Student: What surface does the binder cover on this target, a MoaD/ThiS family protein from Actinomycetota?

The target sequence is MMAGRCFVAVTVRMFAALREAAGETETQVPAGSVAEVLAEVRRRYGEPFTSRLALASVLVDGNTVDHDADTPVEDGAEVALLPPFSGGGFALFASSTGWAL

The starting minibinder, 92 residues long, is MSEEEMLNLAKSIAQELINKAQEAVKKGIIKEEDYRTGVETYKKNGKWIGVIMFLIPRKAAYEVLKDFPDILDIKIVNDDGENVQYMLKVKN

Computed backbone of the complex, before any changes:
């Protein structure tokens, strides 16, 4: 547990409504399966993040994966959490780094 | 490249996507409310990266995206058979 070497970690990058719910754009979580990584972010941020995450797409290094995948997320990998667009055909600008035109 | 410069570049590319989607609207292939765009930036390894999210009905997706610039890394985020959501990263 308290090893003298650095922890193996993955970057979780959160967009749009998930970024808003988390209050940050990215966080580090222990490496593990996709399911374990998602469980950790659900625990960390609670609601409404967890409800929004249930609707989101999950990409590991740019490739879509299932939320319950047992596939390991390797050290240094990036997990992107992308919520779906809500209805309508217009785009919204959400922040200085944010959405829409 | 600064964040402002990257954001402006990503917005310009997103506007091109919107223009192509609007052509499909004019042709009656899709409705104005059927597509969505969003632009974000984030910083990685000291560089600003631009990200464009683009949602469009599957029937219009190829026509809108077929002539996309080589400077974009395009991934399918979700495809439910009716609509496709893309993530387009602007390389720096």
């Amino acid at each position: 547990m308290m090893a003298g070497r650095c922890f193996v970690a993955v970057t979780v990058r959160m967009f749009a409504a998930l970024r808003e719910a988390a209050g940050e754009t990215e966080t580090q979580v222990p490496a593990g399966s996709v399911a374990e990584v998602l469980a950790e972010v659900r625990r960390r941020y609670g609601e409404p993040f967890t409800s929004r995450l249930a609707l989101a797409s999950v990409l590991v290094d740019g490739n879509t994966v299932d939320h319950d995948a047992d596939t390991p997320v390797e050290d240094g990998a990036e997990v992107a959490l992308l919520p779906p667009f809500s209805g309508g055909g217009f785009a919204l600008f959400a922040s200085s780094t944010g959405w829409a035109l | 490249m600064s964040e402002e410069e990257m954001l402006n570049l990503a917005k310009s590319i997103a506007q091109e996507l919107i223009n192509k989607a609007q052509e499909a609207v004019k042709k009656g292939i899709i409705k104005e409310e059927d597509y969505r765009t969003g632009v974000e930036t984030y910083k990685k390894n000291g560089k600003w990266i631009g990200v464009i999210m683009f949602l469009i009905p599957r029937k219009a997706a190829y026509e809108v995206l077929k002539d996309f610039p080589d400077i974009l890394d395009i991934k399918i985020v979700n495809d439910d058979g009716e609509n496709v959501q893309y993530m387009l990263k602007v390389k720096n």

Tutor: It covers a patch of strands and loops where aromatic and aliphatic side chains lie beside a few charged ones, mostly using its own four strands. All structures and changes in binding here are predictions, not measurements. Each candidate is compared with the reference, the best design so far.

Student: What happens on changing the binder's glutamate 40 to aspartate?

Tutor: It is predicted to weaken binding. Glu40, on the first strand, rests against the target's Phe15 and Trp99, hydrogen-bonds to the Ala16 backbone and forms a salt bridge with Arg19. Aspartate keeps the charge but may be too short for these partners; no reliable pose is available to check.

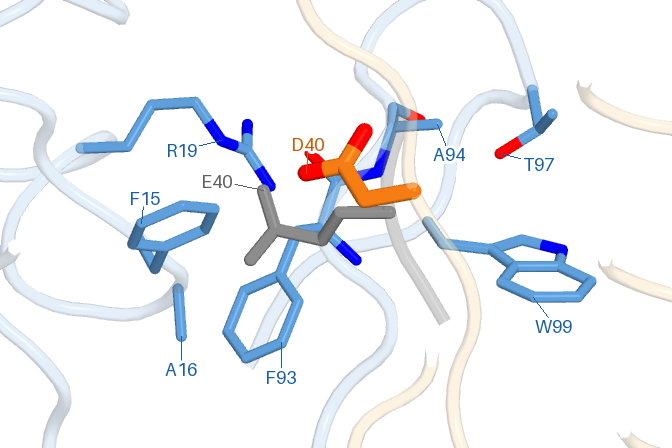
Glutamate 40 to aspartate, with the old side chain gray, the new one orange, and target residues including Phe15, Ala16 and Arg19 blue. Dashes in these pictures mark polar contacts in a single prediction; the text goes by what most predictions agree on, which may be fewer bonds.

Student: And glutamine 85 to glycine?

Tutor: This candidate is predicted to bind worse. The binder's Gln85, on the fourth strand, lies against the target's Phe85. Glycine removes that side chain and may also loosen the strand, though the resulting complex is uncertain.

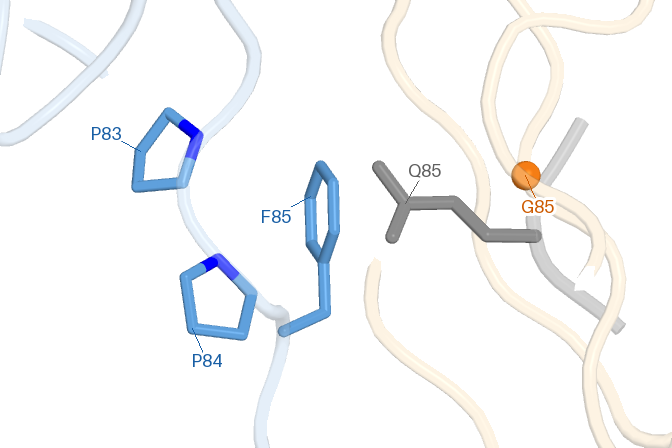
Glutamine 85 to glycine, beside target Pro83, Pro84 and Phe85.

Student: What about glutamate 40 to valine?

Tutor: The substitution is predicted to be damaging. Valine suits strands, but its side chain can form neither glutamate's hydrogen bond nor its salt bridge. That loss is a plausible cause, although the binder cannot be placed with confidence.

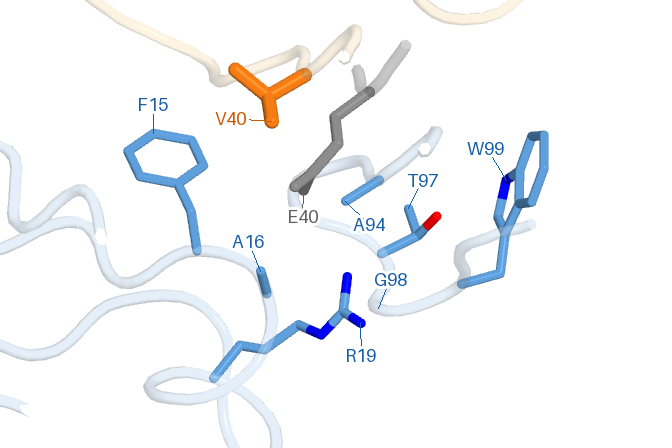
Glutamate 40 to valine, near target Phe15, Ala16 and Arg19.

Student: How does valine 39 to leucine fare?

Tutor: It is predicted to be tolerated, with no gain. Val39, on the first strand, only grazes the target's Gly98 and Trp99. The longer leucine settles against Trp99, and the binder's Gln85 gains a hydrogen bond to the target's Phe85 backbone. Extra contacts need not make a better design.

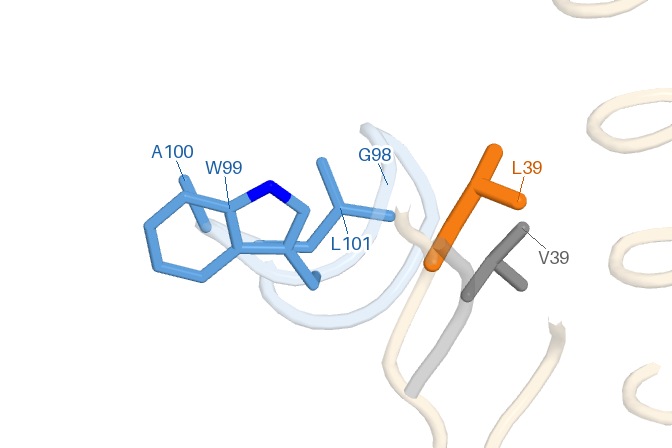
Valine 39 to leucine, with target Gly98 and Trp99.

Student: And glutamate 33 to glutamine?

Tutor: Predicted binding is about the same. This loop residue has no lasting contact with the target, which may be why its charge seems dispensable. The candidate's pose remains unsettled.

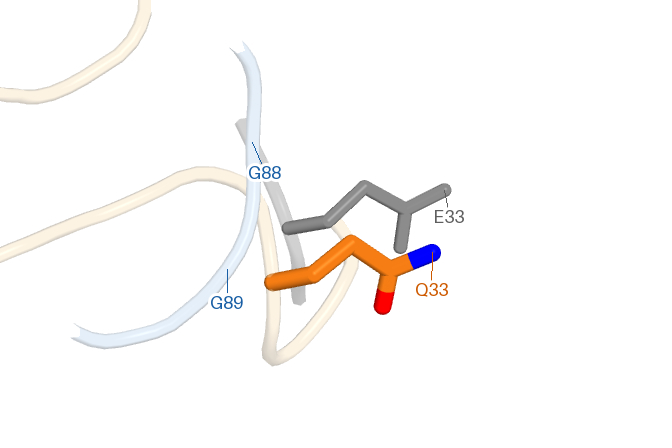
Glutamate 33 to glutamine, with target Gly88 and Gly89.

Student: What does glutamate 40 to threonine do?

Tutor: It is predicted to be harmful. Threonine can form hydrogen bonds, but it is short and uncharged, so it probably cannot replace glutamate's links to the target's Ala16 and Arg19. No dependable pose emerges.

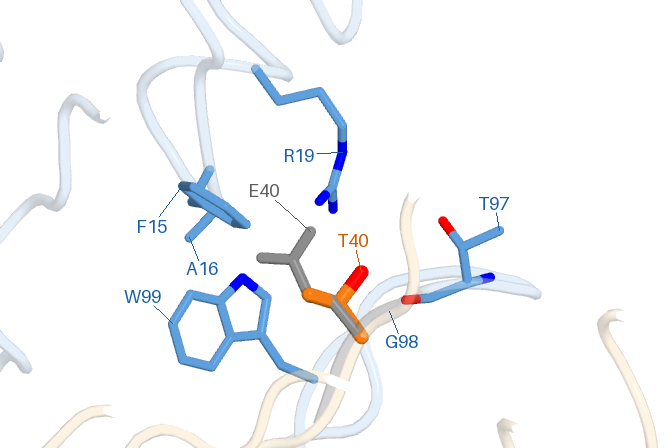
Glutamate 40 to threonine, laid onto the earlier design's pose near target Phe15, Ala16 and Arg19.

Student: And phenylalanine 54 to tyrosine?

Tutor: That is predicted to be harmless. Either ring, on the second strand, only brushes the target's Phe85, so the added hydroxyl seems to have little to do. The binder's Val39 gains contact with the target's Phe93, but the reference stands.

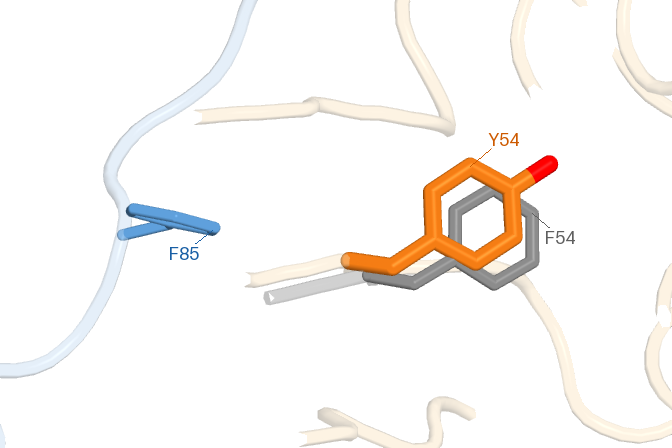
Phenylalanine 54 to tyrosine, beside target Phe85.

Student: What about glutamate 33 to aspartate?

Tutor: The predicted effect is neutral. Neither acid engages the target steadily. Elsewhere, the binder's Arg36 loses its hydrogen bond to the target's Ser86 backbone, at no apparent cost.

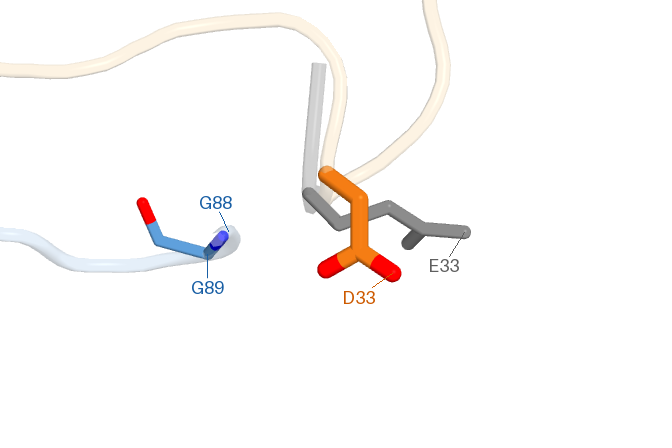
Glutamate 33 to aspartate, with target Gly88 and Gly89.

Student: How about arginine 36 to serine?

Tutor: It is predicted to be tolerated, without advantage. Arg36, on the first strand, lies against the target's Phe85 and Gly89 and hydrogen-bonds to the Ser86 backbone. Serine keeps the Phe85 and Ser86 contacts and bonds to the Gly88 backbone too. The binder's Glu3 and Glu33 also gain hydrogen bonds, to the target's Ser96 and Gly88 respectively, perhaps offsetting the lost bulk.

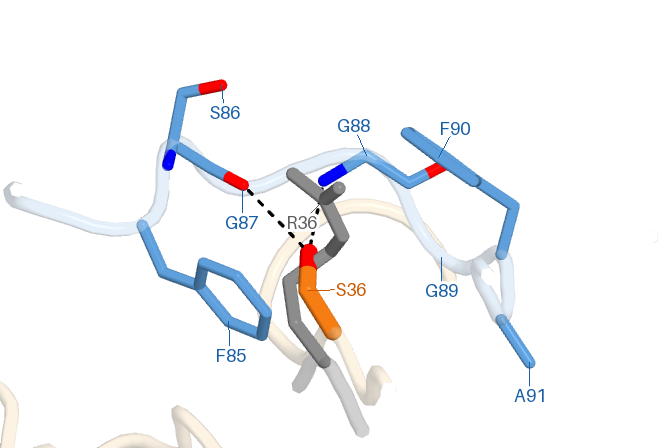
Arginine 36 to serine, among target Phe85, Ser86, Gly88 and Gly89.

Student: And arginine 36 to lysine?

Tutor: This candidate is predicted to bind better and becomes the reference. Lysine keeps the positive charge and the packing against the target's Phe85, while giving up Gly89 and Ser86. Those contacts alone do not explain the gain.

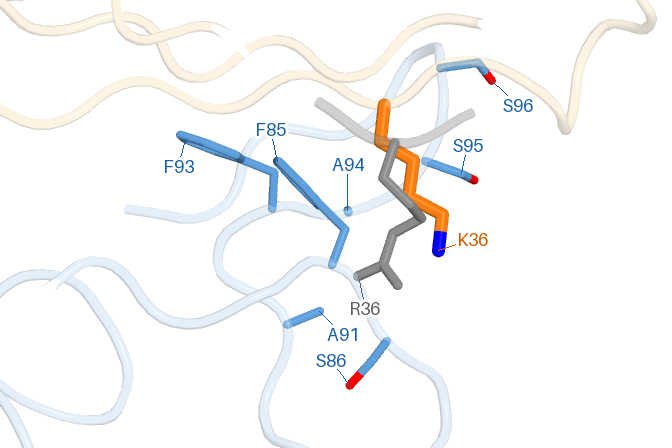
Arginine 36 to lysine, near target Phe85 and Ser86.

Student: With Lys36 in place, what about methionine 87 to tyrosine?

Tutor: It is predicted to be severely damaging. Met87, on the fourth strand, nestles against the target's Leu82. A flexible, nonpolar chain can adapt to that surface where a rigid ring with a hydroxyl may not fit. This is an inference, since the candidate has no trustworthy pose.

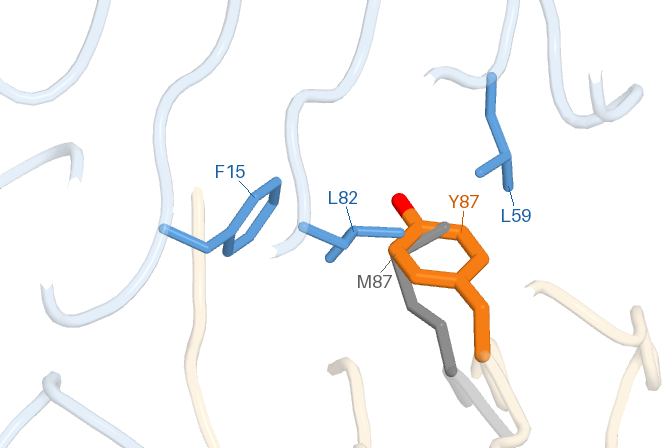
Methionine 87 to tyrosine, with target Phe15, Leu59 and Leu82.

Student: And tyrosine 35 to glutamine?

Tutor: The substitution is predicted to be advantageous, and it joins Lys36 in the reference. Tyr35, in a loop, scarcely reaches the target's Ser95, and glutamine makes no persistent contact, so the interface offers no clear reason.

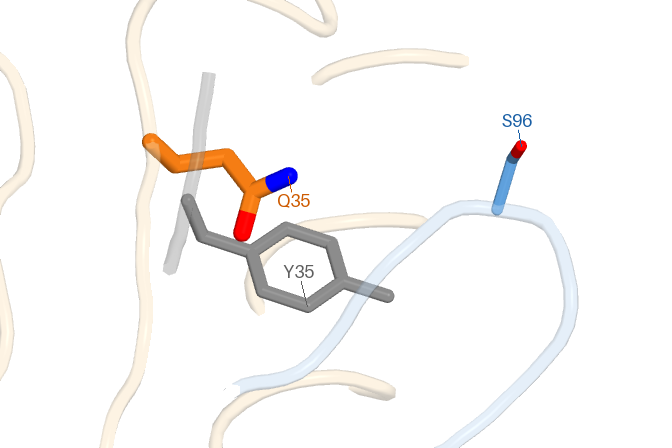
Tyrosine 35 to glutamine, with target Ser96.

Student: What follows from lysine 11 to threonine?

Tutor: Binding is predicted to weaken. In the current reference, Lys11 extends from the first helix to the target's Leu92 and Trp99, probably using its long hydrocarbon stem. Threonine holds neither. Hydrogen bonds also vanish from the binder's Val39 and Gln85 to the backbone of the target's Leu92 and Pro83, respectively.

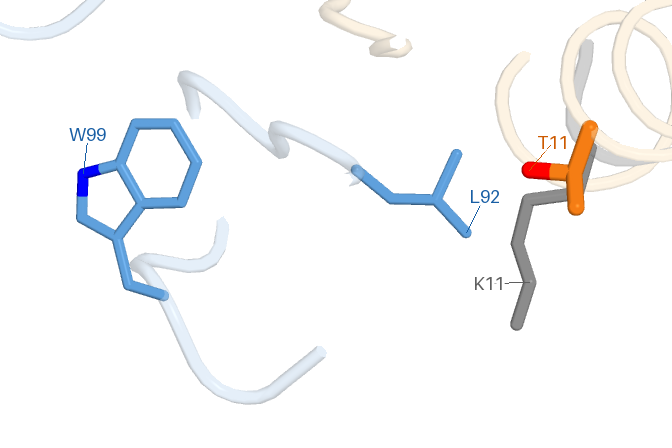
Lysine 11 to threonine, beside target Leu92 and Trp99.

Student: And valine 77 to alanine?

Tutor: It is predicted to strengthen binding, so the reference now carries Ala77 too. This third-strand position keeps its backbone hydrogen bond to the target's Ser57 but stops touching Leu59 and Leu82. Meanwhile, the binder's Val51 gains packing against the target's Phe15, and the binder's Lys89 forms a salt bridge with the target's Glu78. The smaller side chain may let the sheet settle more favorably.

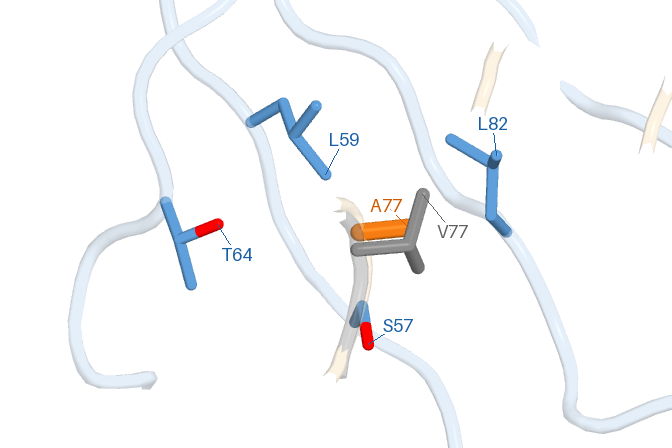
Valine 77 to alanine, near target Ser57, Leu59 and Leu82.

Student: What about tyrosine 42 to lysine?

Tutor: That candidate is predicted to bind far worse. Tyr42, on the first strand, lies against the target's Arg13 and Phe15. Lysine removes the broad ring and would bring a positive charge near Arg13. Both could hurt, though its placement is uncertain.

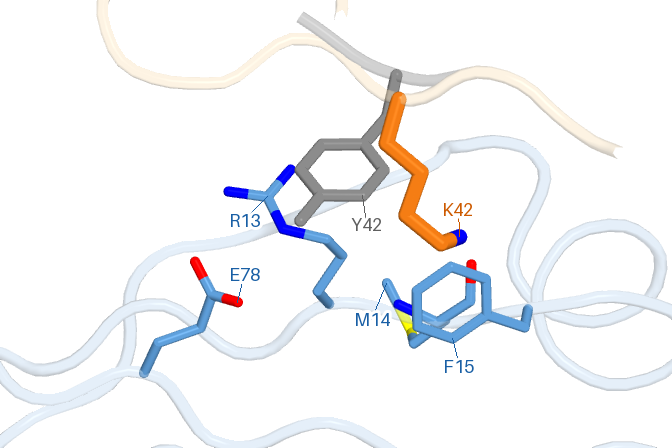
Tyrosine 42 to lysine, laid onto the earlier design's pose beside target Arg13 and Phe15.

Student: And valine 39 to phenylalanine?

Tutor: It is predicted to be harmful. In this reference, Val39 shares a backbone-to-backbone hydrogen bond with the target's Leu92. Phenylalanine loses it and instead meets the target's Phe93, Ala94 and Leu101. Leucine is tolerated in the starting design, but the bulkier ring may displace this stretch of the target.

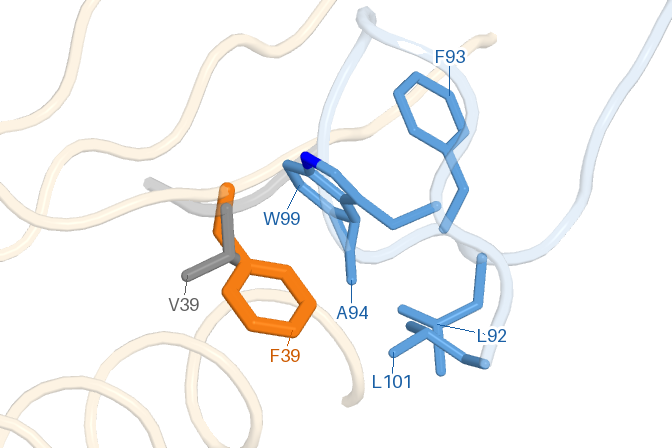
Valine 39 to phenylalanine, among target Leu92, Phe93, Ala94 and Leu101.

Student: How does valine 51 to arginine fare?

Tutor: It is predicted to weaken binding greatly. Val51, on the second strand, offers a compact nonpolar surface to the target's Phe15. A long, charged arginine is probably hard to bury there, and no convincing arrangement emerges.

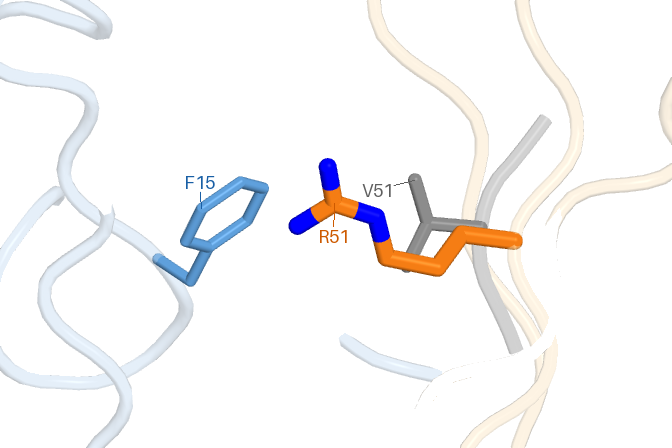
Valine 51 to arginine, beside target Phe15.

Student: And lysine 36 to glutamate?

Tutor: Much worse binding is predicted. Both side chains touch the target's Phe85, so the contacts leave this unexplained. Since arginine, serine and lysine are all accepted here, negative charge may be the problem.

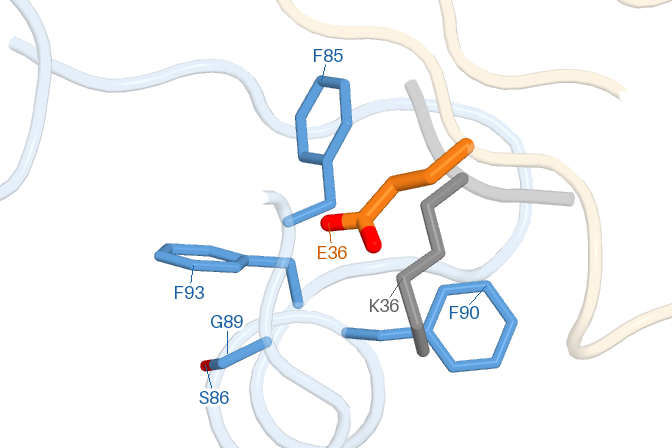
Lysine 36 to glutamate, near target Phe85, Ser86 and Gly89.

Student: What about glutamate 40 to glutamine?

Tutor: It is predicted to be very damaging. Glutamine retains the contact with the target's Phe15 and the hydrogen bond to Ala16, but loses the Arg19 salt bridge. The binder's Lys89 also loses its bridge to the target's Glu78, and the binder's Lys44 nears the target's like-charged Arg13. New packing of binder Leu7 on target Leu92, and binder Lys44 on target Glu78, does not compensate. Together with aspartate, valine and threonine, this suggests that position 40 needs both charge and reach.

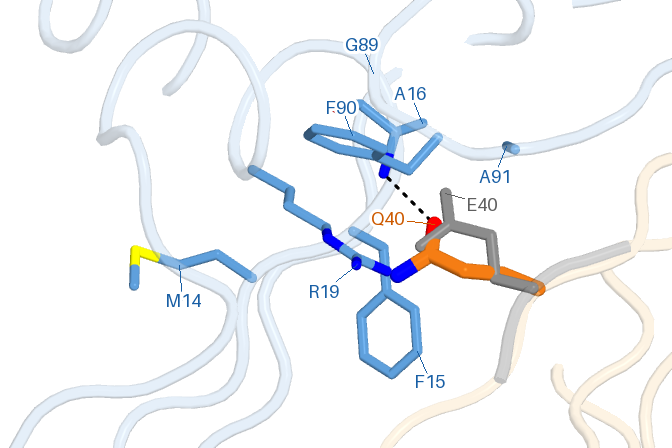
Glutamate 40 to glutamine, with target Phe15, Ala16, Arg19 and Ala91.

Student: Which design ranks best overall?

Tutor: The one combining Gln35, Lys36 and Ala77, which is predicted to bind far better than the starting design and has a confidently modelled interface.

Its sequence is MSEEEMLNLAKSIAQELINKAQEAVKKGIIKEEDQKTGVETYKKNGKWIGVIMFLIPRKAAYEVLKDFPDILDIKIANDDGENVQYMLKVKN

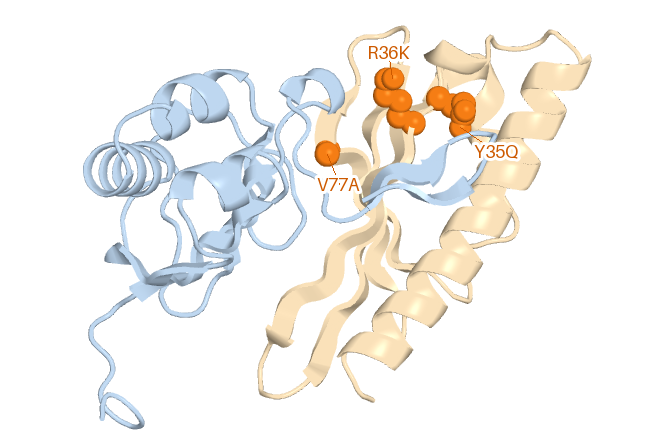
The whole final complex, with the target pale blue, the binder pale orange and the side chains that differ from the start as orange spheres.

Student: So what does this target want from a binder?

Tutor: The predictions favor surrounding the target's Phe15 with a compact nonpolar residue at binder position 51, an aromatic ring at 42 that also meets the target's Arg13, and a glutamate at 40 that reaches the target's Arg19. They favor flexible methionine at 87 against the target's Leu82, lysine at 11 and 36 against the target's Trp99 and Phe85, and glutamine at 85 bonding to the target's backbone. Small alanine is preferred at 77, and glutamine at 35 for unclear reasons, while binder positions 33 and 54 accept conservative substitutions.

They disfavor shortening or neutralizing the binder's Glu40, trimming its side chains at 11 or 85, and placing positive charge at 42 or 51, negative charge at 36, or bulky rings at 39 or 87.